# Side-chain chemistry at a nanobody interface with a DUF357 protein

A surface that mixes hydrocarbon with charge poses a double problem: a binder must cover the nonpolar side chains without stranding the polar groups among them. The largely helical site examined here, on a DUF357 domain-containing protein from a Candidatus Aenigmatarchaeota archaeon, was of this kind, with leucine, isoleucine and aromatic residues lying near carboxylates and a lysine.

Target sequence: MTEDLQTIAEREVARVDSIVERMSVIDQDRAASLRGVLMSYYQDCKGFFQAGKYLQCIEAAFICWAYVDAGLHLKVFSVPEDMQDIFTV

Starting nanobody sequence: QVQLQESGGGLVQAGGSLRLSCAASGSSFSGLTMGWYRQAPGKEREFVAGIVGRIFTFYADSVKGRFTISRDNDTVYLQMNSLKPEDTAVYYCAAFRLISGGGSDDKEYWGQGTQVTVSS

This is the structural model for those sequences.
Amino acid sequence: MTEDLQTIAEREVARVDSIVERMSVIDQDRAASLRGVLMSYYQDCKGFFQAGKYLQCIEAAFICWAYVDAGLHLKVFSVPEDMQDIFTV
Amino acid sequence: QVQLQESGGGLVQAGGSLRLSCAASGSSFSGLTMGWYRQAPGKEREFVAGIVGRIFTFYADSVKGRFTISRDNDTVYLQMNSLKPEDTAVYYCAAFRLISGGGSDDKEYWGQGTQVTVSS
Repeated sequence: MTEDLQTIAEREVARVDSIVERMSVIDQDRAASLRGVLMSYYQDCKGFFQAGKYLQCIEAAFICWAYVDAGLHLKVFSVPEDMQDIFTV
Repeated sequence: QVQLQESGGGLVQAGGSLRLSCAASGSSFSGLTMGWYRQAPGKEREFVAGIVGRIFTFYADSVKGRFTISRDNDTVYLQMNSLKPEDTAVYYCAAFRLISGGGSDDKEYWGQGTQVTVSS
């Protein structure tokens, strides 16, 4: 069974929603700029989904993932242990 | 000034193959999200295939298994196999540059389109 692009985008939005909800900021001062960009792309991701621009939505979701992954490596973000398998840490 | 240019369209019998190319002029599109869309007469433009980065590919259900999107730096390709009359459309290449906080009106670049006609 193949998935259409909207269904894929919806799944990626739900995944980023879960990441943003469950992540924590370890060091507010060091994380500030990174968190700002993360949240801006997160807003863009939702906006693209609402506008039916599903390919751009998926890209924005991947960018969000990459910023969280970077923050984990820099030890300015953390995620629960059960989420670590989806990151490169 | 950036322009996308499609090539490779034409007339083909059902069951045949075509390869579309989309090249940028005036600027590099390496790494941008790119996609193929099509519009048949009387229908809305629809998504066909997309590529995010170098390896993440996505396809409309109607073309999965028959079409393959790929890229080589600033050129994106669409290999179309097992063509059907319902694939007849003008095919558009698009590139998207996302700017943080730019919203849904970030930079979109579209080609002028190439006609693909699949006869019975």

All structures and binding outcomes were computational predictions, and none was measured. Residues were numbered sequentially along each chain, not by an antibody scheme. A script chose the changes, and each variant was built on and compared with the best design so far, termed the baseline.

## p.Val52Ile

Val52, in the binder's CDR2, rested against target Leu55, Glu59 and Phe62. Its replacement by isoleucine probably left the binder holding the target more tightly, by prediction, and the variant became the baseline.

Ile52 kept those contacts and also reached target Ile58, although framework Phe47 lost its contact with target Leu55. The extra carbon plausibly filled the nonpolar patch more completely.

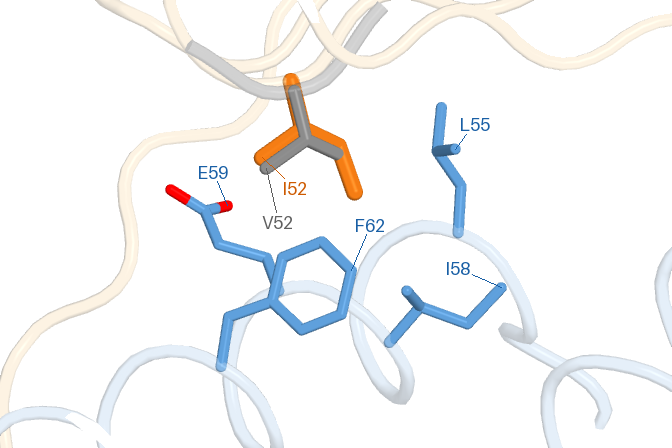
Binder change p.Val52Ile beside target Leu55, Ile58, Glu59 and Phe62, with the old side chain gray, the new one orange and target residues blue. Dashes in these pictures mark polar contacts in a single prediction; only those that persist from model to model count as bonds in the text.

## p.Leu98Gly/p.Gly101Ala/p.Asp106Ser

In CDR3, Leu98 lay against target Phe48, Gln56, Glu59 and Ala60, the Gly101 backbone hydrogen-bonded to target Ser40 and Asp44, and Asp106 sat near the like charge of that aspartate. In the model, these changes rendered the binder far less sticky toward the target, and they were discarded.

Gly98 made no stable contact, Ala101 only grazed the surface, and binder Ser100 lost its hold on target Ser40 and Tyr41. Ser106 and Ile99 met target Phe48, but apparently could not make up for the missing leucine and hydrogen bonds.

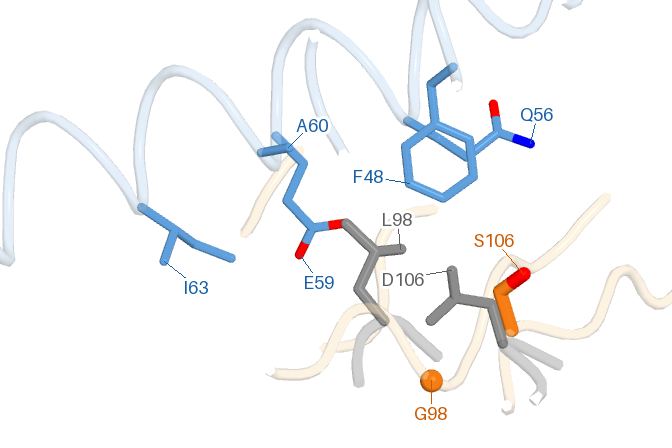
Changes p.Leu98Gly and p.Asp106Ser with target Phe48, Gln56, Glu59 and Ala60.

## p.Ile52Lys/p.Phe56Trp/p.Phe96Leu

Binder Ile52 occupied the patch around target Leu55, while binder Phe56 touched target Phe62 and Phe96 touched target Gln56. With all three replaced, binding was predicted to be much poorer, and the baseline stood.

No reliable complex emerged. Burying a charged lysine among nonpolar residues was a plausible cause, but its effect could not be separated from the changes to the rings.

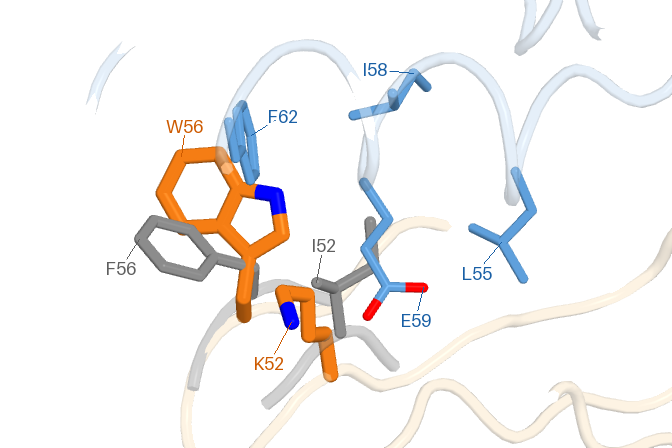
Changes p.Ile52Lys and p.Phe56Trp, overlaid on the baseline pose, with target Leu55, Ile58, Glu59 and Phe62.

## p.Ile52Tyr/p.Leu98Lys

Binder Ile52 and Leu98 both touched target Glu59, the former alongside Leu55 and the latter alongside Phe48. Replacing them yielded a binder expected to grip far less firmly than the baseline, which was retained.

The variant could not be placed with confidence. Tyrosine may have been too bulky for position 52, and lysine too polar for position 98 despite the nearby glutamate.

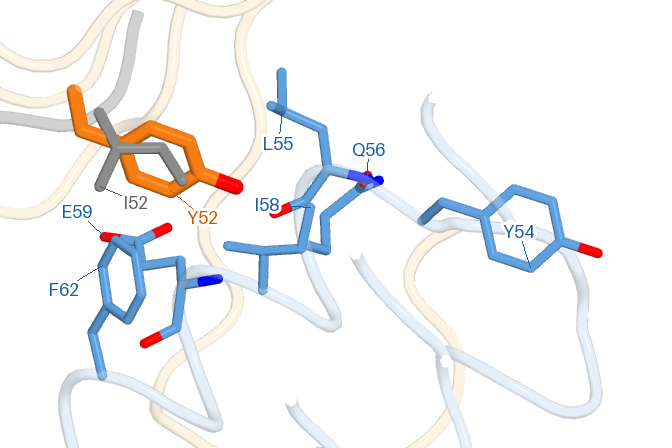
Change p.Ile52Tyr, overlaid on the baseline pose, with target Leu55, Ile58, Glu59 and Phe62.

## p.Phe58Val/p.Ser100Pro/p.Asp106Ala

Binder Phe58 spanned target Leu5, Ile8, Leu55, Ile58 and Phe62. Ser100 hydrogen-bonded to target Ser40 and Tyr41, and Asp106 lay near target Asp44. Our calculations indicated that the changes were roughly neutral toward complex formation, and they were not adopted.

Val58 reached only target Leu5 and Ile8. Pro100 still leaned on target Tyr41, Ala106 met Phe48, and binder Gly103 and Ser104 gained backbone hydrogen bonds to target Asp44 and Lys53, respectively. These CDR3 gains, with the removal of a charge repulsion, may have offset the lost ring.

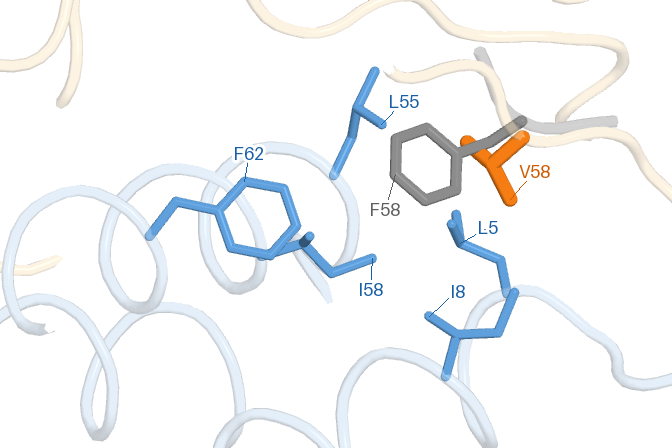
Change p.Phe58Val with target Leu5, Ile8, Leu55, Ile58 and Phe62.

## p.Gly35Ala/p.Gly50His/p.Ile52Val

Binder Gly35 and Gly50 only brushed target Leu55, against which Ile52 was packed. The variant's predicted grip was far looser than before, and it was set aside.

No credible pose was found. Because the starting design had docked with Val52, suspicion fell on the replaced glycines, where added side chains may have crowded target Leu55.

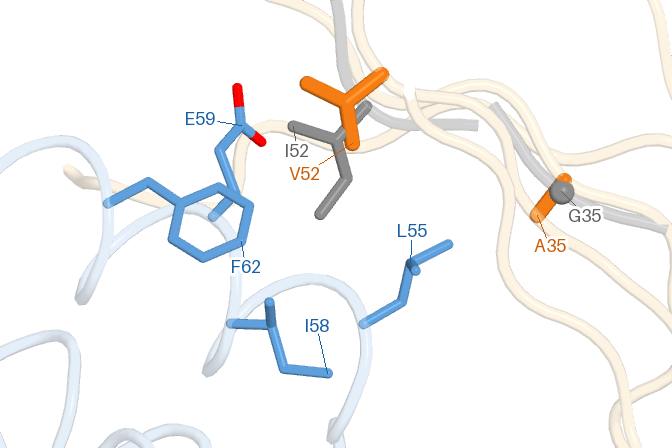
Changes p.Ile52Val and p.Gly35Ala, overlaid on the baseline pose, with target Leu55, Ile58, Glu59 and Phe62.

## p.Phe58Val/p.Ser100Glu/p.Gly101Tyr

Binder Phe58 covered the nonpolar patch, Ser100 engaged target Ser40 and Tyr41, and Gly101 bonded to target Ser40 and Asp44. The computed result was that the changes probably left the binder holding on less tightly, so the baseline remained.

Val58 again reached only target Leu5 and Ile8. Glu100 touched target Tyr41 without serine's hydrogen bonds, Tyr101 found no lasting partner, and framework Asp61 lost its hydrogen bond to target Thr2. This time CDR3 seemed to offer nothing in exchange for the ring.

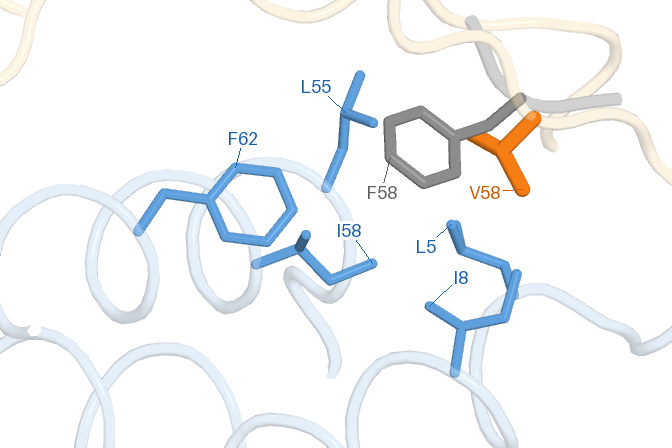
Change p.Phe58Val amid target Leu5, Ile8, Leu55, Ile58 and Phe62.

## p.Thr33Val/p.Phe58Glu/p.Leu98Val

Thr33, in CDR1, touched target Leu55 and hydrogen-bonded to Glu59, while binder Phe58 and Leu98 covered the areas around target Ile58 and Phe48. The changes rendered the modelled binder much less sticky and were rejected.

The complex could not be modelled confidently. The variant removed a bonding hydroxyl, introduced a carboxylate at a nonpolar contact and shortened residue 98, any of which could have contributed.

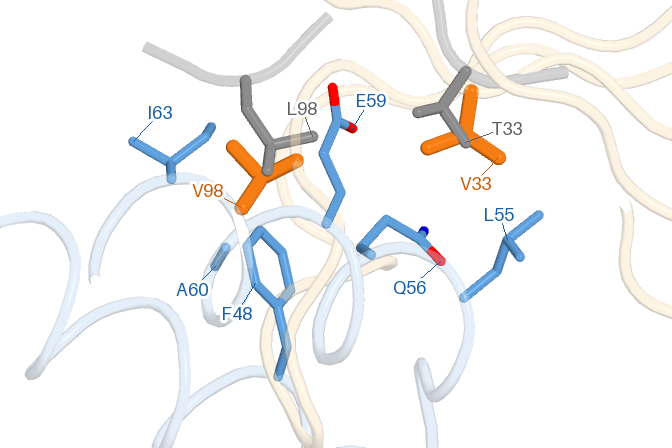
Changes p.Leu98Val and p.Thr33Val, overlaid on the baseline pose, with target Phe48, Leu55, Gln56 and Glu59.

## p.Phe96Thr/p.Glu108Tyr

Binder Phe96 lay against target Gln56, and Glu108 formed a salt bridge with target Lys53. When both were changed, binding was expected to be far poorer, and the baseline was kept.

No dependable pose resulted. Threonine could hardly supply the same broad surface, nor tyrosine the negative charge, but their shares of the loss were unresolved.

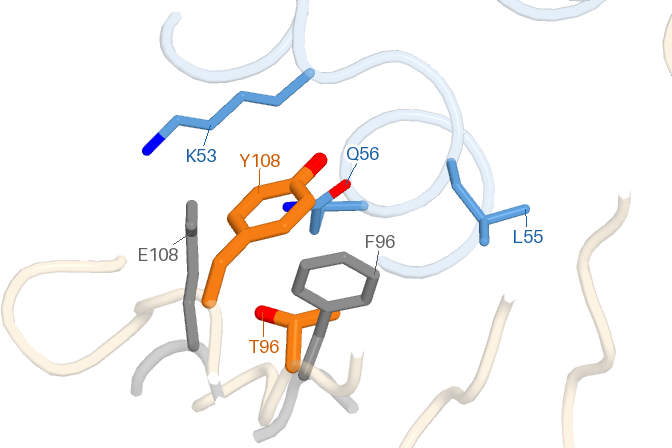
Changes p.Glu108Tyr and p.Phe96Thr, overlaid on the baseline pose, with target Lys53, Leu55 and Gln56.

## p.Ile99Lys/p.Ser100Ile

Binder Ile99 skimmed target Tyr41 and Asp44, while Ser100 hydrogen-bonded to target Ser40 and Tyr41. The changes yielded a binder predicted to grip about as firmly as the baseline, and were not carried forward.

Lys99 only grazed target Asp44, forming no salt bridge. Ile100 packed against target Val37 and Tyr41, perhaps trading hydrogen bonds for nonpolar contact of similar value.

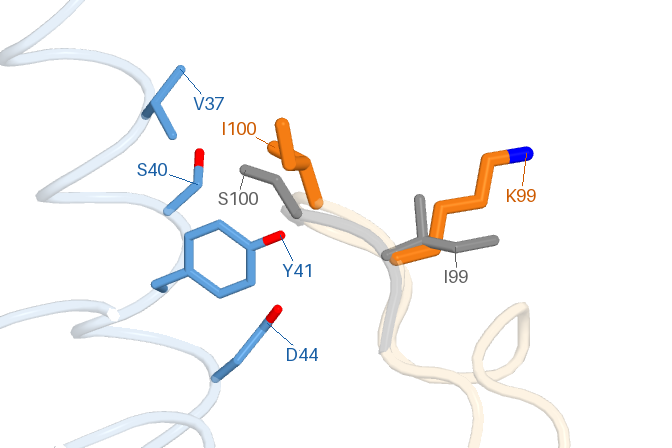
Changes p.Ser100Ile and p.Ile99Lys with target Val37, Ser40, Tyr41 and Asp44.

## p.Glu108Arg

Binder Glu108 was paired with target Lys53. Our calculations indicated that arginine here disfavored complex formation, and the baseline was unchanged.

Arg108 placed a positive charge beside the lysine. Binder Gly102 and Gly103 gained backbone hydrogen bonds to target Asp44, but exchanging attraction for repulsion apparently outweighed them.

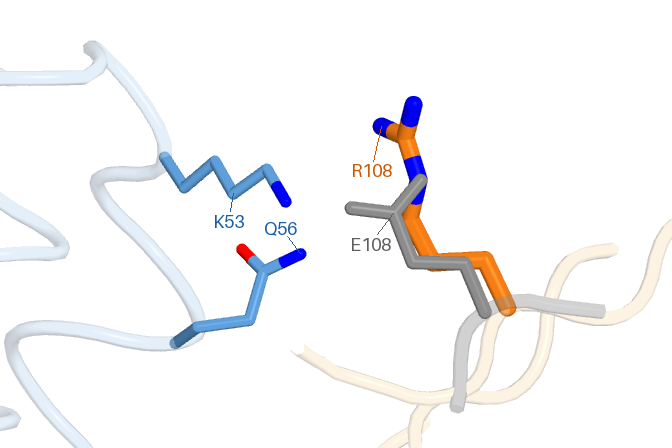
Change p.Glu108Arg with target Lys53 and Gln56.

## p.Gly35Phe

Binder Gly35 made only marginal contact with target Leu55. With phenylalanine in its place, the computed grip was much looser than before, and the change was dropped.

This change alone abolished confident docking. The light contact of glycine probably did not signify room for a ring, which may have obstructed the target or displaced neighboring binder residues.

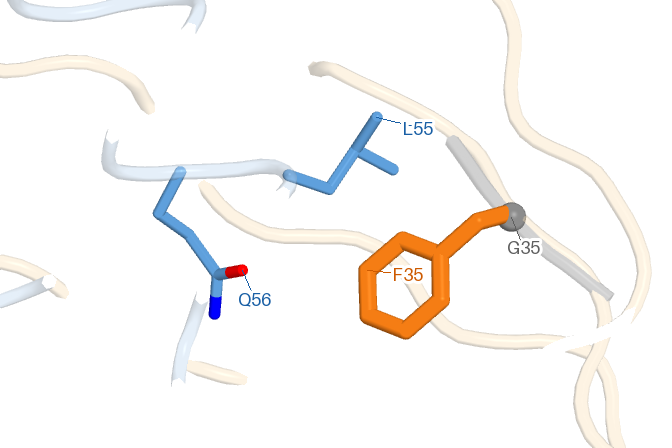
Change p.Gly35Phe, overlaid on the baseline pose, with target Leu55 and Gln56.

## p.Leu98Ile/p.Ser104Gly

Binder Leu98 contacted target Phe48, Gln56, Glu59 and Ala60, whereas Ser104 had no consistent partner. According to the prediction, the pair probably left the binder holding the target more tightly, and this variant became the baseline.

Ile98 exchanged target Gln56 for Tyr41 and kept the other contacts. Gly104 lay lightly against the target, binder Gly102 and Gly103 gained backbone hydrogen bonds to target Asp44, and Asp106 met target Phe48. A better-fitting branched side chain, a more pliable loop, or both could explain the gain.

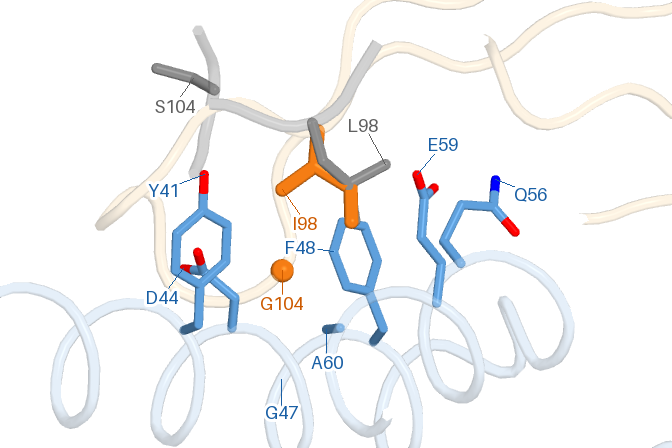
Changes p.Leu98Ile and p.Ser104Gly with target Tyr41, Asp44, Phe48, Glu59 and Ala60.

## p.Ser100Pro

In this baseline, binder Ser100 simply rested on target Tyr41. Proline rendered the modelled binder no more or less sticky to any clear degree, and was not retained.

Pro100 preserved the contact, suggesting that the serine hydroxyl was dispensable and that the loop tolerated a constrained backbone.

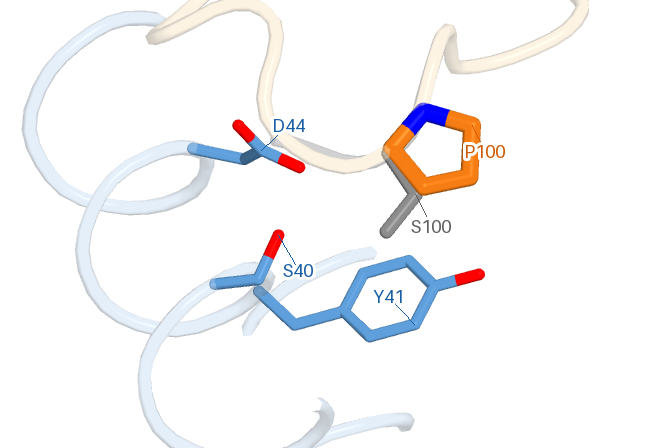
Change p.Ser100Pro with target Ser40, Tyr41 and Asp44.

## p.Ser100Pro/p.Gly102Gln/p.Asp106Ser

Binder Ser100 touched target Tyr41, and the Gly102 backbone bonded to target Asp44. Asp106 now combined contact with target Phe48, a salt bridge to Lys53 and a hydrogen bond to Gln56. With these changes made, binding was predicted to be better, and the variant became the baseline.

Pro100 and Gln102 kept their predecessors' contacts, Ser106 kept only target Phe48, and the Gly104 backbone gained a bond to target Asp44. Since proline alone had been neutral, the gain probably required at least one of the other changes. Removing a carboxylate may have helped the loop settle around Asp44, but the contacts did not fully explain the result.

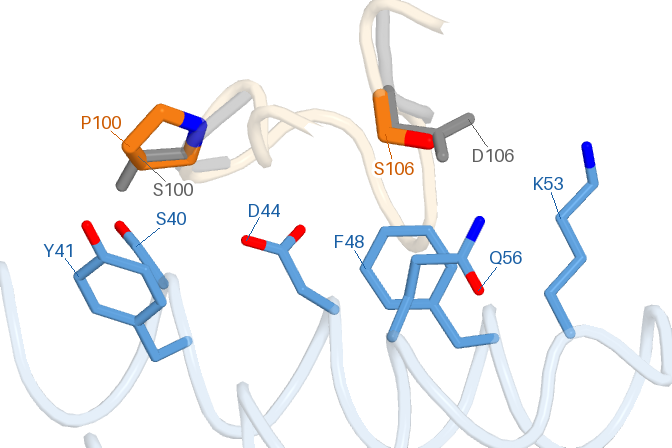
Changes p.Asp106Ser and p.Ser100Pro with target Tyr41, Asp44, Phe48, Lys53 and Gln56.

## p.Gly103Arg

Binder Gly103 hydrogen-bonded through its backbone to target Asp44. Arginine yielded a binder expected to grip less firmly than the baseline, and was not kept.

Arg103 retained the backbone bond but formed no salt bridge. Binder Gly101 gained a bond to target Ser40, while Gly104 lost its bond to Asp44, suggesting that the side chain disturbed a loop shape suited to glycine.

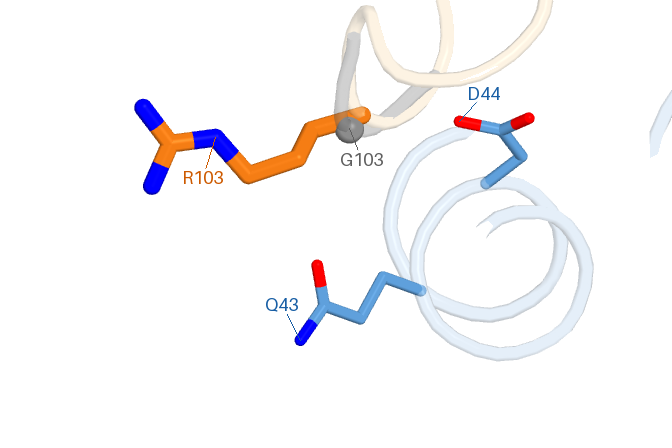
Change p.Gly103Arg with target Gln43 and Asp44.

## The resulting design and the requirements of the site

The best design carried p.Val52Ile/p.Leu98Ile/p.Ser100Pro/p.Gly102Gln/p.Ser104Gly/p.Asp106Ser. It had a confidently modelled interface and was predicted to bind far better than the starting nanobody.

Final sequence: QVQLQESGGGLVQAGGSLRLSCAASGSSFSGLTMGWYRQAPGKEREFVAGIIGRIFTFYADSVKGRFTISRDNDTVYLQMNSLKPEDTAVYYCAAFRIIPGQGGDSKEYWGQGTQVTVSS

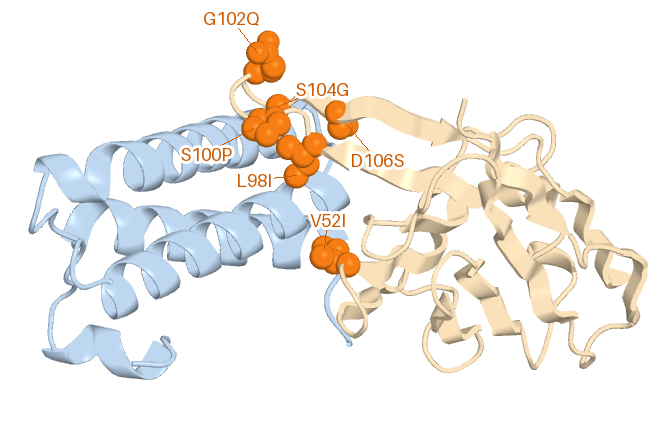
The whole final complex, with the target pale blue, the binder pale orange and side chains that differ from the start as orange spheres.

The predictions favored close-fitting nonpolar side chains over the target's Leu55, Ile58 and Phe62 patch. Isoleucine outperformed valine at binder position 52, flanked by Phe47, Phe56 and Phe58, although the last was replaceable by valine in one combination. The best design also placed Ile98 against target Tyr41 and Phe48, and retained Phe96 against target Gln56 and the Thr33 hydrogen bond to target Glu59.

The predictions favored different partners for the two charged target residues near CDR3. Lys53 was best met by an acidic side chain at binder position 108, and Asp44 by the backbone of a glycine-rich stretch at positions 101 to 104, supported by a small, neutral residue at 106. Position 100 accepted serine, proline or, in combination, isoleucine.

Most clearly, the predictions argued against a bulky residue at binder position 35 and against arginine at 103 or 108. Evidence from combined changes also discouraged charge at 52, 58 or 98, a large ring at 52, a shortened side chain at 98, and replacement of Gly50 or Gly101.